# A nanobody against a GyrI-like protein

The target is a GyrI-like domain-containing protein from an unclassified Rhodoblastus, possibly one domain of it, and the binder is a nanobody.

Target sequence: MLEAMEIVDMADFDVALIPVEVEAARIRDVMGSTLAELRAAVAAQGIAADGPWLTHHWRQPGEKFLFDLCLPTPRPVAATGRIRPGVISAARIARCHYVGDYSGLPGAWTAFSSWVAAQGVKTRADFWEIYLCGPASGLPPQEWRTELVKPLD

Starting design: QVQLVESGGGLVQAGGSLRLSCAASGLPLRNYAMGWFRQAPGKEREFVAAIRLGKNTYYADSVKGRFTISRDNSKNTQYLQMNSLKPEDTAVYYCAAVSFTVVLRDTGVYYWGQGTQVTVSS

Structure prediction before any mutation:
Amino acid sequence: MLEAMEIVDMADFDVALIPVEVEAARIRDVMGSTLAELRAAVAAQGIAADGPWLTHHWRQPGEKFLFDLCLPTPRPVAATGRIRPGVISAARIARCHYVGDYSGLPGAWTAFSSWVAAQGVKTRADFWEIYLCGPASGLPPQEWRTELVKPLD
Amino acid sequence: QVQLVESGGGLVQAGGSLRLSCAASGLPLRNYAMGWFRQAPGKEREFVAAIRLGKNTYYADSVKGRFTISRDNSKNTQYLQMNSLKPEDTAVYYCAAVSFTVVLRDTGVYYWGQGTQVTVSS
């Protein structure tokens, strides 16, 4: 279920990130361990990163997904191993709030993209998924919440 | 189901202090930006304060230096400490849960509280 489709201004924020390149069939295998690695590295630097994790996709996926797995931080991290500091830059964005389990995300993107096209705006190639409420919440999957973000030119 | 419940409003003399609380259920506050808005009779609802990423705080110019927003993620609650109150601060104060990505204005709010009245007398 899509809620709150609107065009708004997004503020910039710092992230700690790990770049990920993975076949679609293997995404589920790598996401949990990659997120755990990122959280551990940030915590080892004494940074409390309690915000939602997110994926920043540089373009529509082909056979492989190419994205940064990100954790918002109140200040920049030091680079270590494959962990890097990054900034999600301020932008005008289209965004919506998807309520439901992750199997519904492809359909949600289809519907959201149609709404964005109807607004008559020009869009960039990249996009974000922001995981506000998921398996770790203890809530049933139909109550999970994911924010979908499409930046505009 | 998501609920935001404000408490701590009331009547106070000018120069006094109040502390508002907003307890959340049905969502983990740490993953949202949280904020306070206010609306005086006959006026537009206006931004007061917001907090995200632990301690990234933002304030309207009219309250900067007098109000402090904070949150306690272990209690799933946010707070607004209001000091040096003026009659102009009289309003209904609303707790808000906002998209993490959006700087608080009236847009981008996912959930509103029902509001708590603050009245500052001369």

All structures and effects on binding here are computational predictions, not measurements. Residues are numbered sequentially along each chain, not by an antibody scheme.

The starting design binds largely through CDR3. Its Phe100 and Thr101 rest on a nonpolar patch formed by the target's Met10, Phe13, Pro52, Pro72 and Ile130, while its Ser99, Thr101 and Tyr110 hydrogen-bond to the target's Glu147. Asn31 and Tyr32 in CDR1 cover the target's Leu132, and Leu53 in CDR2 lies against the target's Pro72, Thr73 and Pro74. Each variant is made from the working design, the best one so far.

1. Is the V103Y variant predicted to bind the target less or more avidly than the working design? About equally. In CDR3, tyrosine rests on the target's Ala11 just as valine does, while the binder's Thr101 loses touch with the target's Ile130. The larger ring finds no new partner, and Val103 stays.

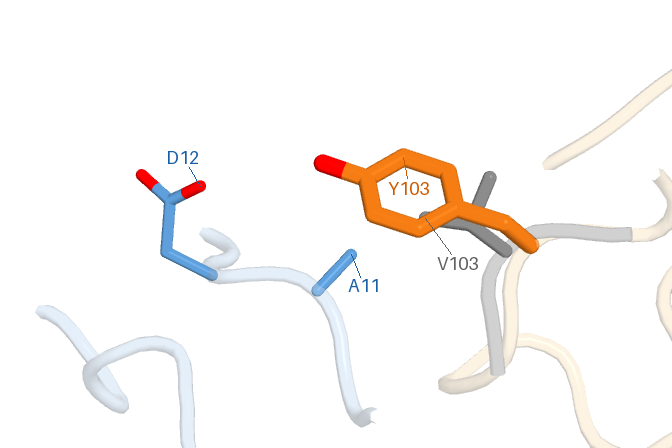
V103Y beside the target's Ala11 and Asp12, with the old side chain gray, the new one orange and target residues blue. Only one of the repeated predictions is pictured each time, with dashes for its possible hydrogen bonds; some don't hold up in repeat predictions, and the text doesn't count them.

2. Can the S99P/T107N variant out-bind the working design in the prediction? No, it falls short. Proline has no hydroxyl to continue Ser99's hydrogen bond to the target's Glu147, and the binder's Tyr110 stops packing against the target's Arg95. Position 107, also in CDR3, only grazes the target with either residue. The lost bond is a plausible cause, though the changes are not separated. Neither is kept.

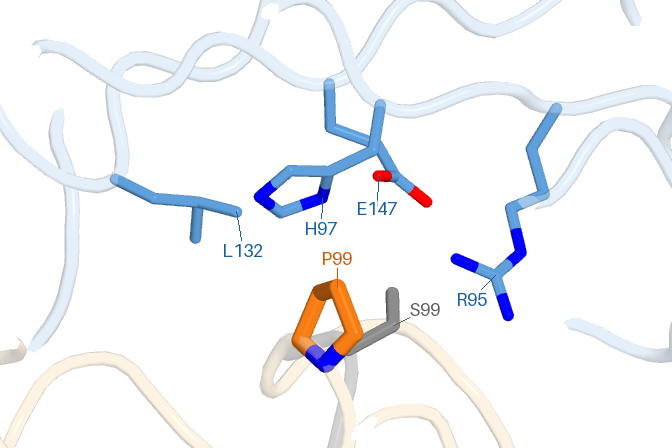
S99P with the target's Arg95, His97, Leu132 and Glu147.

3. Does G26L/R52Y reduce the binder's modelled hold on the target? No, the hold is about the same. Leu26 in CDR1, like the glycine before it, merely brushes the area around the target's Leu139. Tyr52 in CDR2 gives up arginine's hydrogen bond to the backbone of the target's Asp12. Gains and losses elsewhere may offset each other: the binder's Tyr32 bonds to the target's His97, but its Thr101 lets go of Glu147. The working design stands.

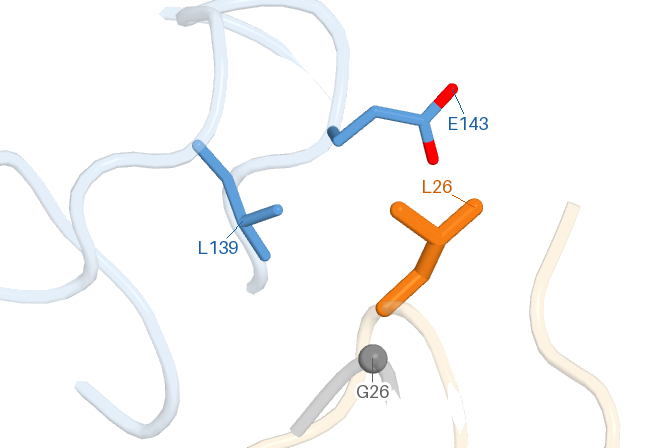
G26L near the target's Leu139 and Glu143.

4. In which direction does T101R/Y111G push predicted binding? Sharply downward. The variant has no reliable placement on the target, so its contacts cannot be read. Arginine probably fits poorly in the nonpolar site that Thr101 occupies, and glycine cannot make Tyr111's hydrogen bond to the target's Arg145. Either CDR3 change could be responsible, and both are dropped.

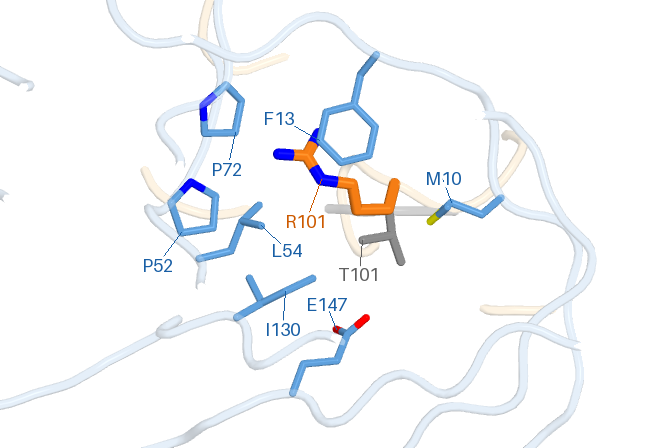
T101R among the target's Met10, Phe13, Ile130 and Glu147.

5. Is the R52K variant expected to bind less or more avidly than the working design? About equally. Lysine keeps the positive charge but loses the hydrogen bond to the target's Asp12 backbone, and forms no lasting contact of its own. Since the Tyr52 variant also ties, this bond appears to contribute little. Arg52 remains.

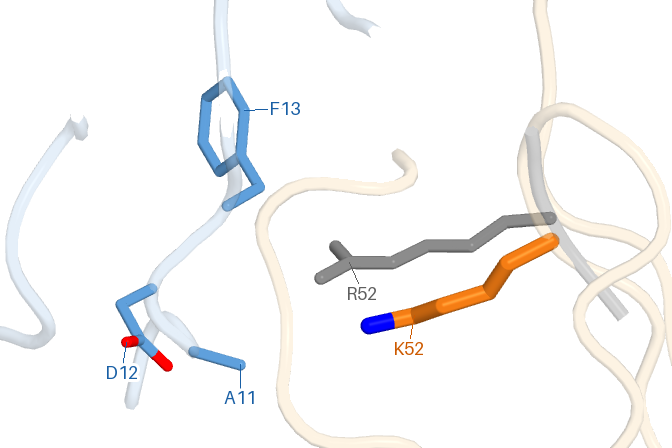
R52K beside the target's Ala11, Asp12 and Phe13.

6. Can the R52W/Y110S variant out-bind the working design in the model? No, it falls far short, and no dependable complex emerges. In the working design, Tyr110 lies against the target's Ala4, Arg95 and His97 and hydrogen-bonds to Arg95 and Glu147. A short, neutral serine probably replaces little of that. Position 52 tolerates other residues, which points toward Y110S, but a clash from tryptophan cannot be excluded. Both are discarded.

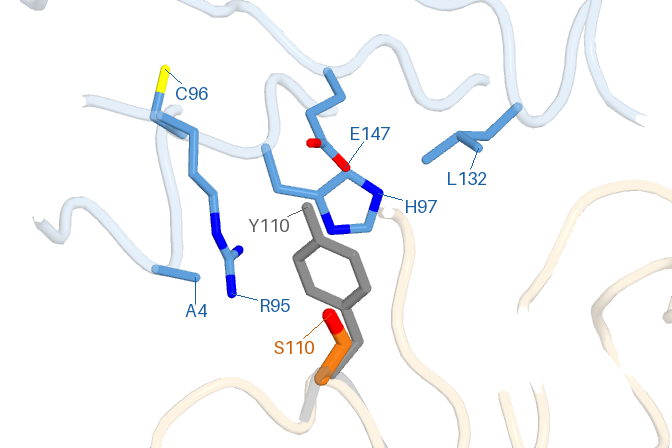
Y110S laid onto the working design's pose, with the target's Ala4, Arg95, His97 and Glu147.

7. Does S99V loosen the predicted hold on the target? Yes, greatly, and the model cannot place the binder with confidence. Valine trades the hydroxyl that bonds to the target's Glu147 for a branched, nonpolar group. This single change suggests that the spot needs serine's hydrogen bond, its small size or both. Ser99 stays.

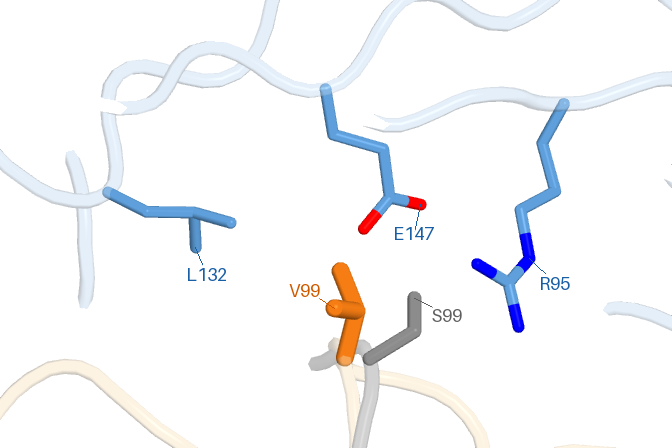
S99V laid onto the working design's pose, with the target's Arg95, Leu132 and Glu147.

8. In which direction does Y110D push computed binding? Upward. Aspartate gives up tyrosine's packing and its bond to the target's Glu147, but forms a salt bridge with the target's Arg95. Elsewhere the binder's Arg105 pairs with the target's Asp9, its Val103 packs against that same residue, and its Ser99 settles onto Leu132. These gains seem to outweigh the like charge of the target's nearby Glu6. The Ser110 variant's poor showing hints that charge matters more than simply shrinking the side chain. Y110D enters the working design.

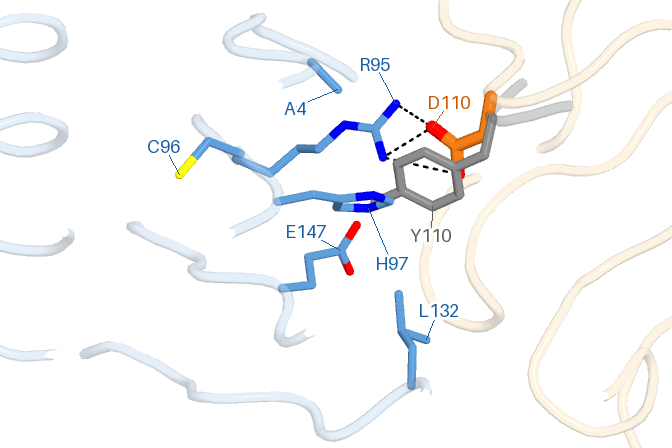
Y110D with the target's Ala4, Arg95, His97 and Glu147.

9. Is the S99I/T101W variant predicted to bind less or more avidly than the working design? Much less avidly. Ile99 loses serine's bond to the target's Glu147 and only skims Leu132. Trp101 keeps the hydrogen bonds to the target's Ala11 backbone and Glu147, but leaves Met10 and spreads toward Pro52 and Leu132, while the binder's Asn31 stops packing on Leu132. Crowding is possible, but given the S99V result, isoleucine alone could explain the drop. Neither change is retained.

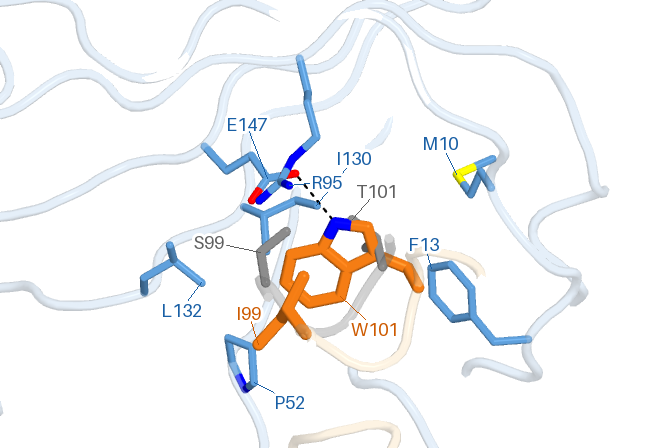
S99I/T101W with the target's Met10, Phe13, Pro52, Leu132 and Glu147.

10. Can the S99N variant out-bind the working design in the prediction? No, it falls far below, with no trustworthy binding arrangement. Asparagine can donate hydrogen bonds, so polarity alone is evidently not enough. Serine's short reach probably suits the space between the target's Leu132 and Glu147, and it remains.

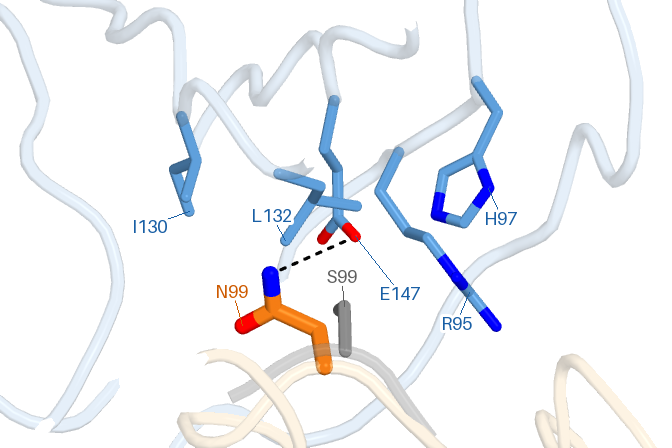
S99N with the target's Arg95, Leu132 and Glu147.

11. Does R30L weaken the modelled hold on the target? No, the hold is essentially unaffected. In CDR1, Arg30 lies against the target's Asp50, whereas leucine rests on the adjacent Gly51. The binder's framework residue Asn73 also loses its hydrogen bond to Asp50. This part of the interface seems tolerant, and Arg30 is left in place.

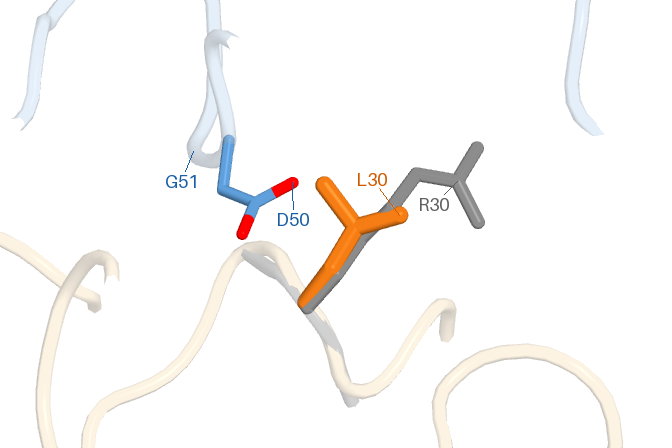
R30L beside the target's Asp50 and Gly51.

12. In which direction does V102K push predicted binding? Downward. Lysine keeps valine's contact with the target's Val8 and adds a salt bridge to Glu6, but brings its positive charge close to the target's Arg95. The binder's neighboring Thr101 loses its backbone bond to Ala11 and its packing on Phe13. Repulsion and a shifted CDR3 probably cost more than the salt bridge returns, so Val102 stays.

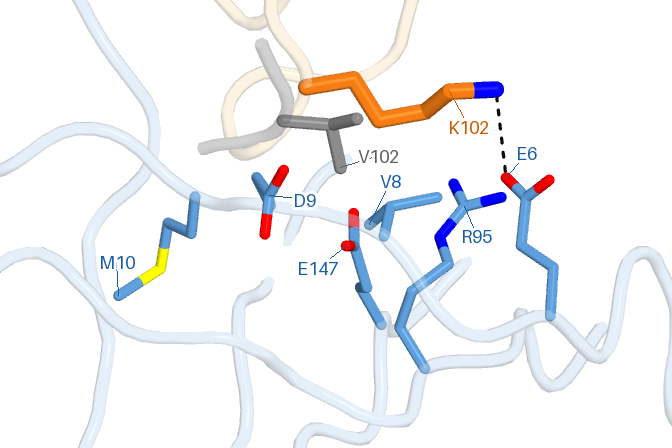
V102K among the target's Glu6, Val8 and Arg95.

13. Is the L53W/T101I variant expected to bind less or more avidly than the working design? More avidly. Leu53 by now touches only the target's Pro72, whereas the broad tryptophan ring covers Asp50, Pro72, Thr73 and Pro74. Ile101 keeps threonine's backbone bond to the target's Ala11 and its packing on Met10, Phe13 and Ile130, and leans on Glu147 instead of bonding to it. The binder's Arg30 also gains a backbone bond to the target's Gly51. Both new side chains plausibly suit these largely nonpolar surfaces, though their shares are unknown. Both are carried forward.

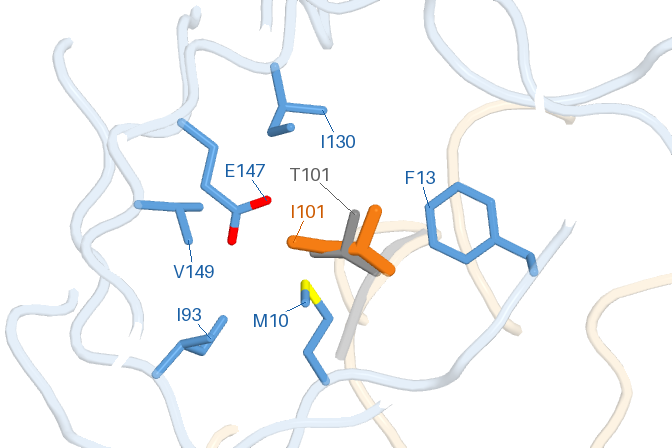
T101I among the target's Met10, Phe13, Ile130 and Glu147.

14. Can the P28L/W53K variant out-bind the working design in the model? No, it falls far short. Lys53 touches only the target's Asp50, abandoning tryptophan's cover of Pro72, Thr73 and Pro74. In CDR1, Pro28 grazes the target's Leu132, while leucine makes no consistent contact. The binder's Arg30 loses its bond to Gly51, and its Tyr32 comes off Leu132. Losing the ring may be to blame, as may loosening CDR1 by removing a rigid proline. Neither change is kept.

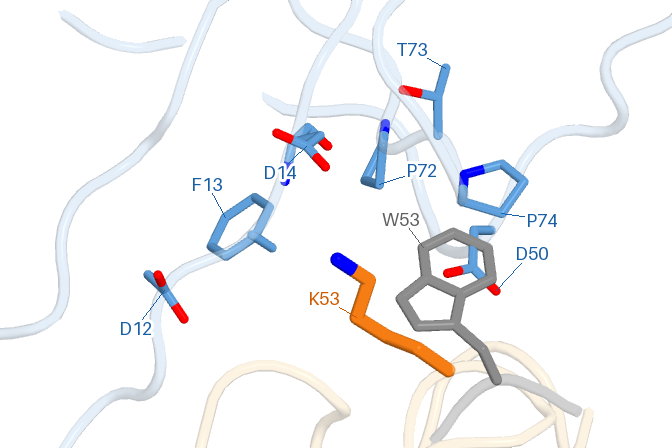
W53K with the target's Asp50, Pro72, Thr73 and Pro74.

15. Does L29F/R105K reduce the predicted hold on the target? No, the hold becomes firmer. Position 29 in CDR1 has no stable target contact with either residue, and Lys105 in CDR3 preserves arginine's salt bridge to the target's Asp9. The differences lie elsewhere: the binder's Pro28 meets the target's Cys133, its Phe100 reaches Asp50, and its Trp53 exchanges packing on Asp50 for a hydrogen bond to that residue's backbone. Phenylalanine might reshape CDR1, but the changed residues' own contacts do not explain the gain. Both changes are adopted.

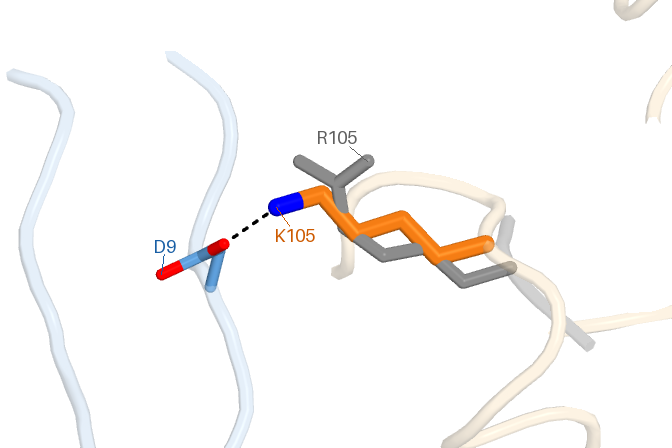
R105K beside the target's Asp9.

The best design overall carries L29F/L53W/T101I/R105K/Y110D. It is predicted to bind far better than the starting design, with a confidently modelled interface.

Final design: QVQLVESGGGLVQAGGSLRLSCAASGLPFRNYAMGWFRQAPGKEREFVAAIRWGKNTYYADSVKGRFTISRDNSKNTQYLQMNSLKPEDTAVYYCAAVSFIVVLKDTGVDYWGQGTQVTVSS

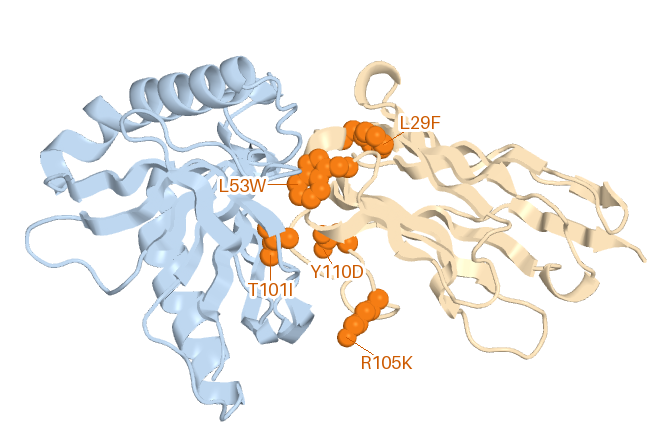
The whole final complex, with the target pale blue, the binder pale orange and side chains that differ from the start as orange spheres.

The predictions favor a binder whose CDR3 carries the center of the interface. Position 99 is best left as serine, bonded to the target's Glu147, since every variant that replaces it fares worse. Phe100, never varied, covers the target's Pro52 and Pro72. At 101, a medium-sized residue such as isoleucine fits against the target's Met10, Phe13 and Ile130 while keeping the backbone bond to Ala11, and at 102 valine suits the target's Val8.

Around this center, the predictions favor aspartate at binder position 110 facing the target's Arg95, a positive residue at 105 facing Asp9, and a broad aromatic ring at 53 over Pro72 through Pro74. CDR1 stays against the target's Leu132, with phenylalanine at 29 in an uncertain role. The changes tried at binder positions 26, 30 and 103 make little difference, as does lysine or tyrosine at 52.

The clearest things to avoid are a larger side chain at 99 and lysine at 102, near the target's Arg95. Arginine or tryptophan at 101, serine at 110 and lysine at 53 also appear unfavorable, though each is seen only alongside another change.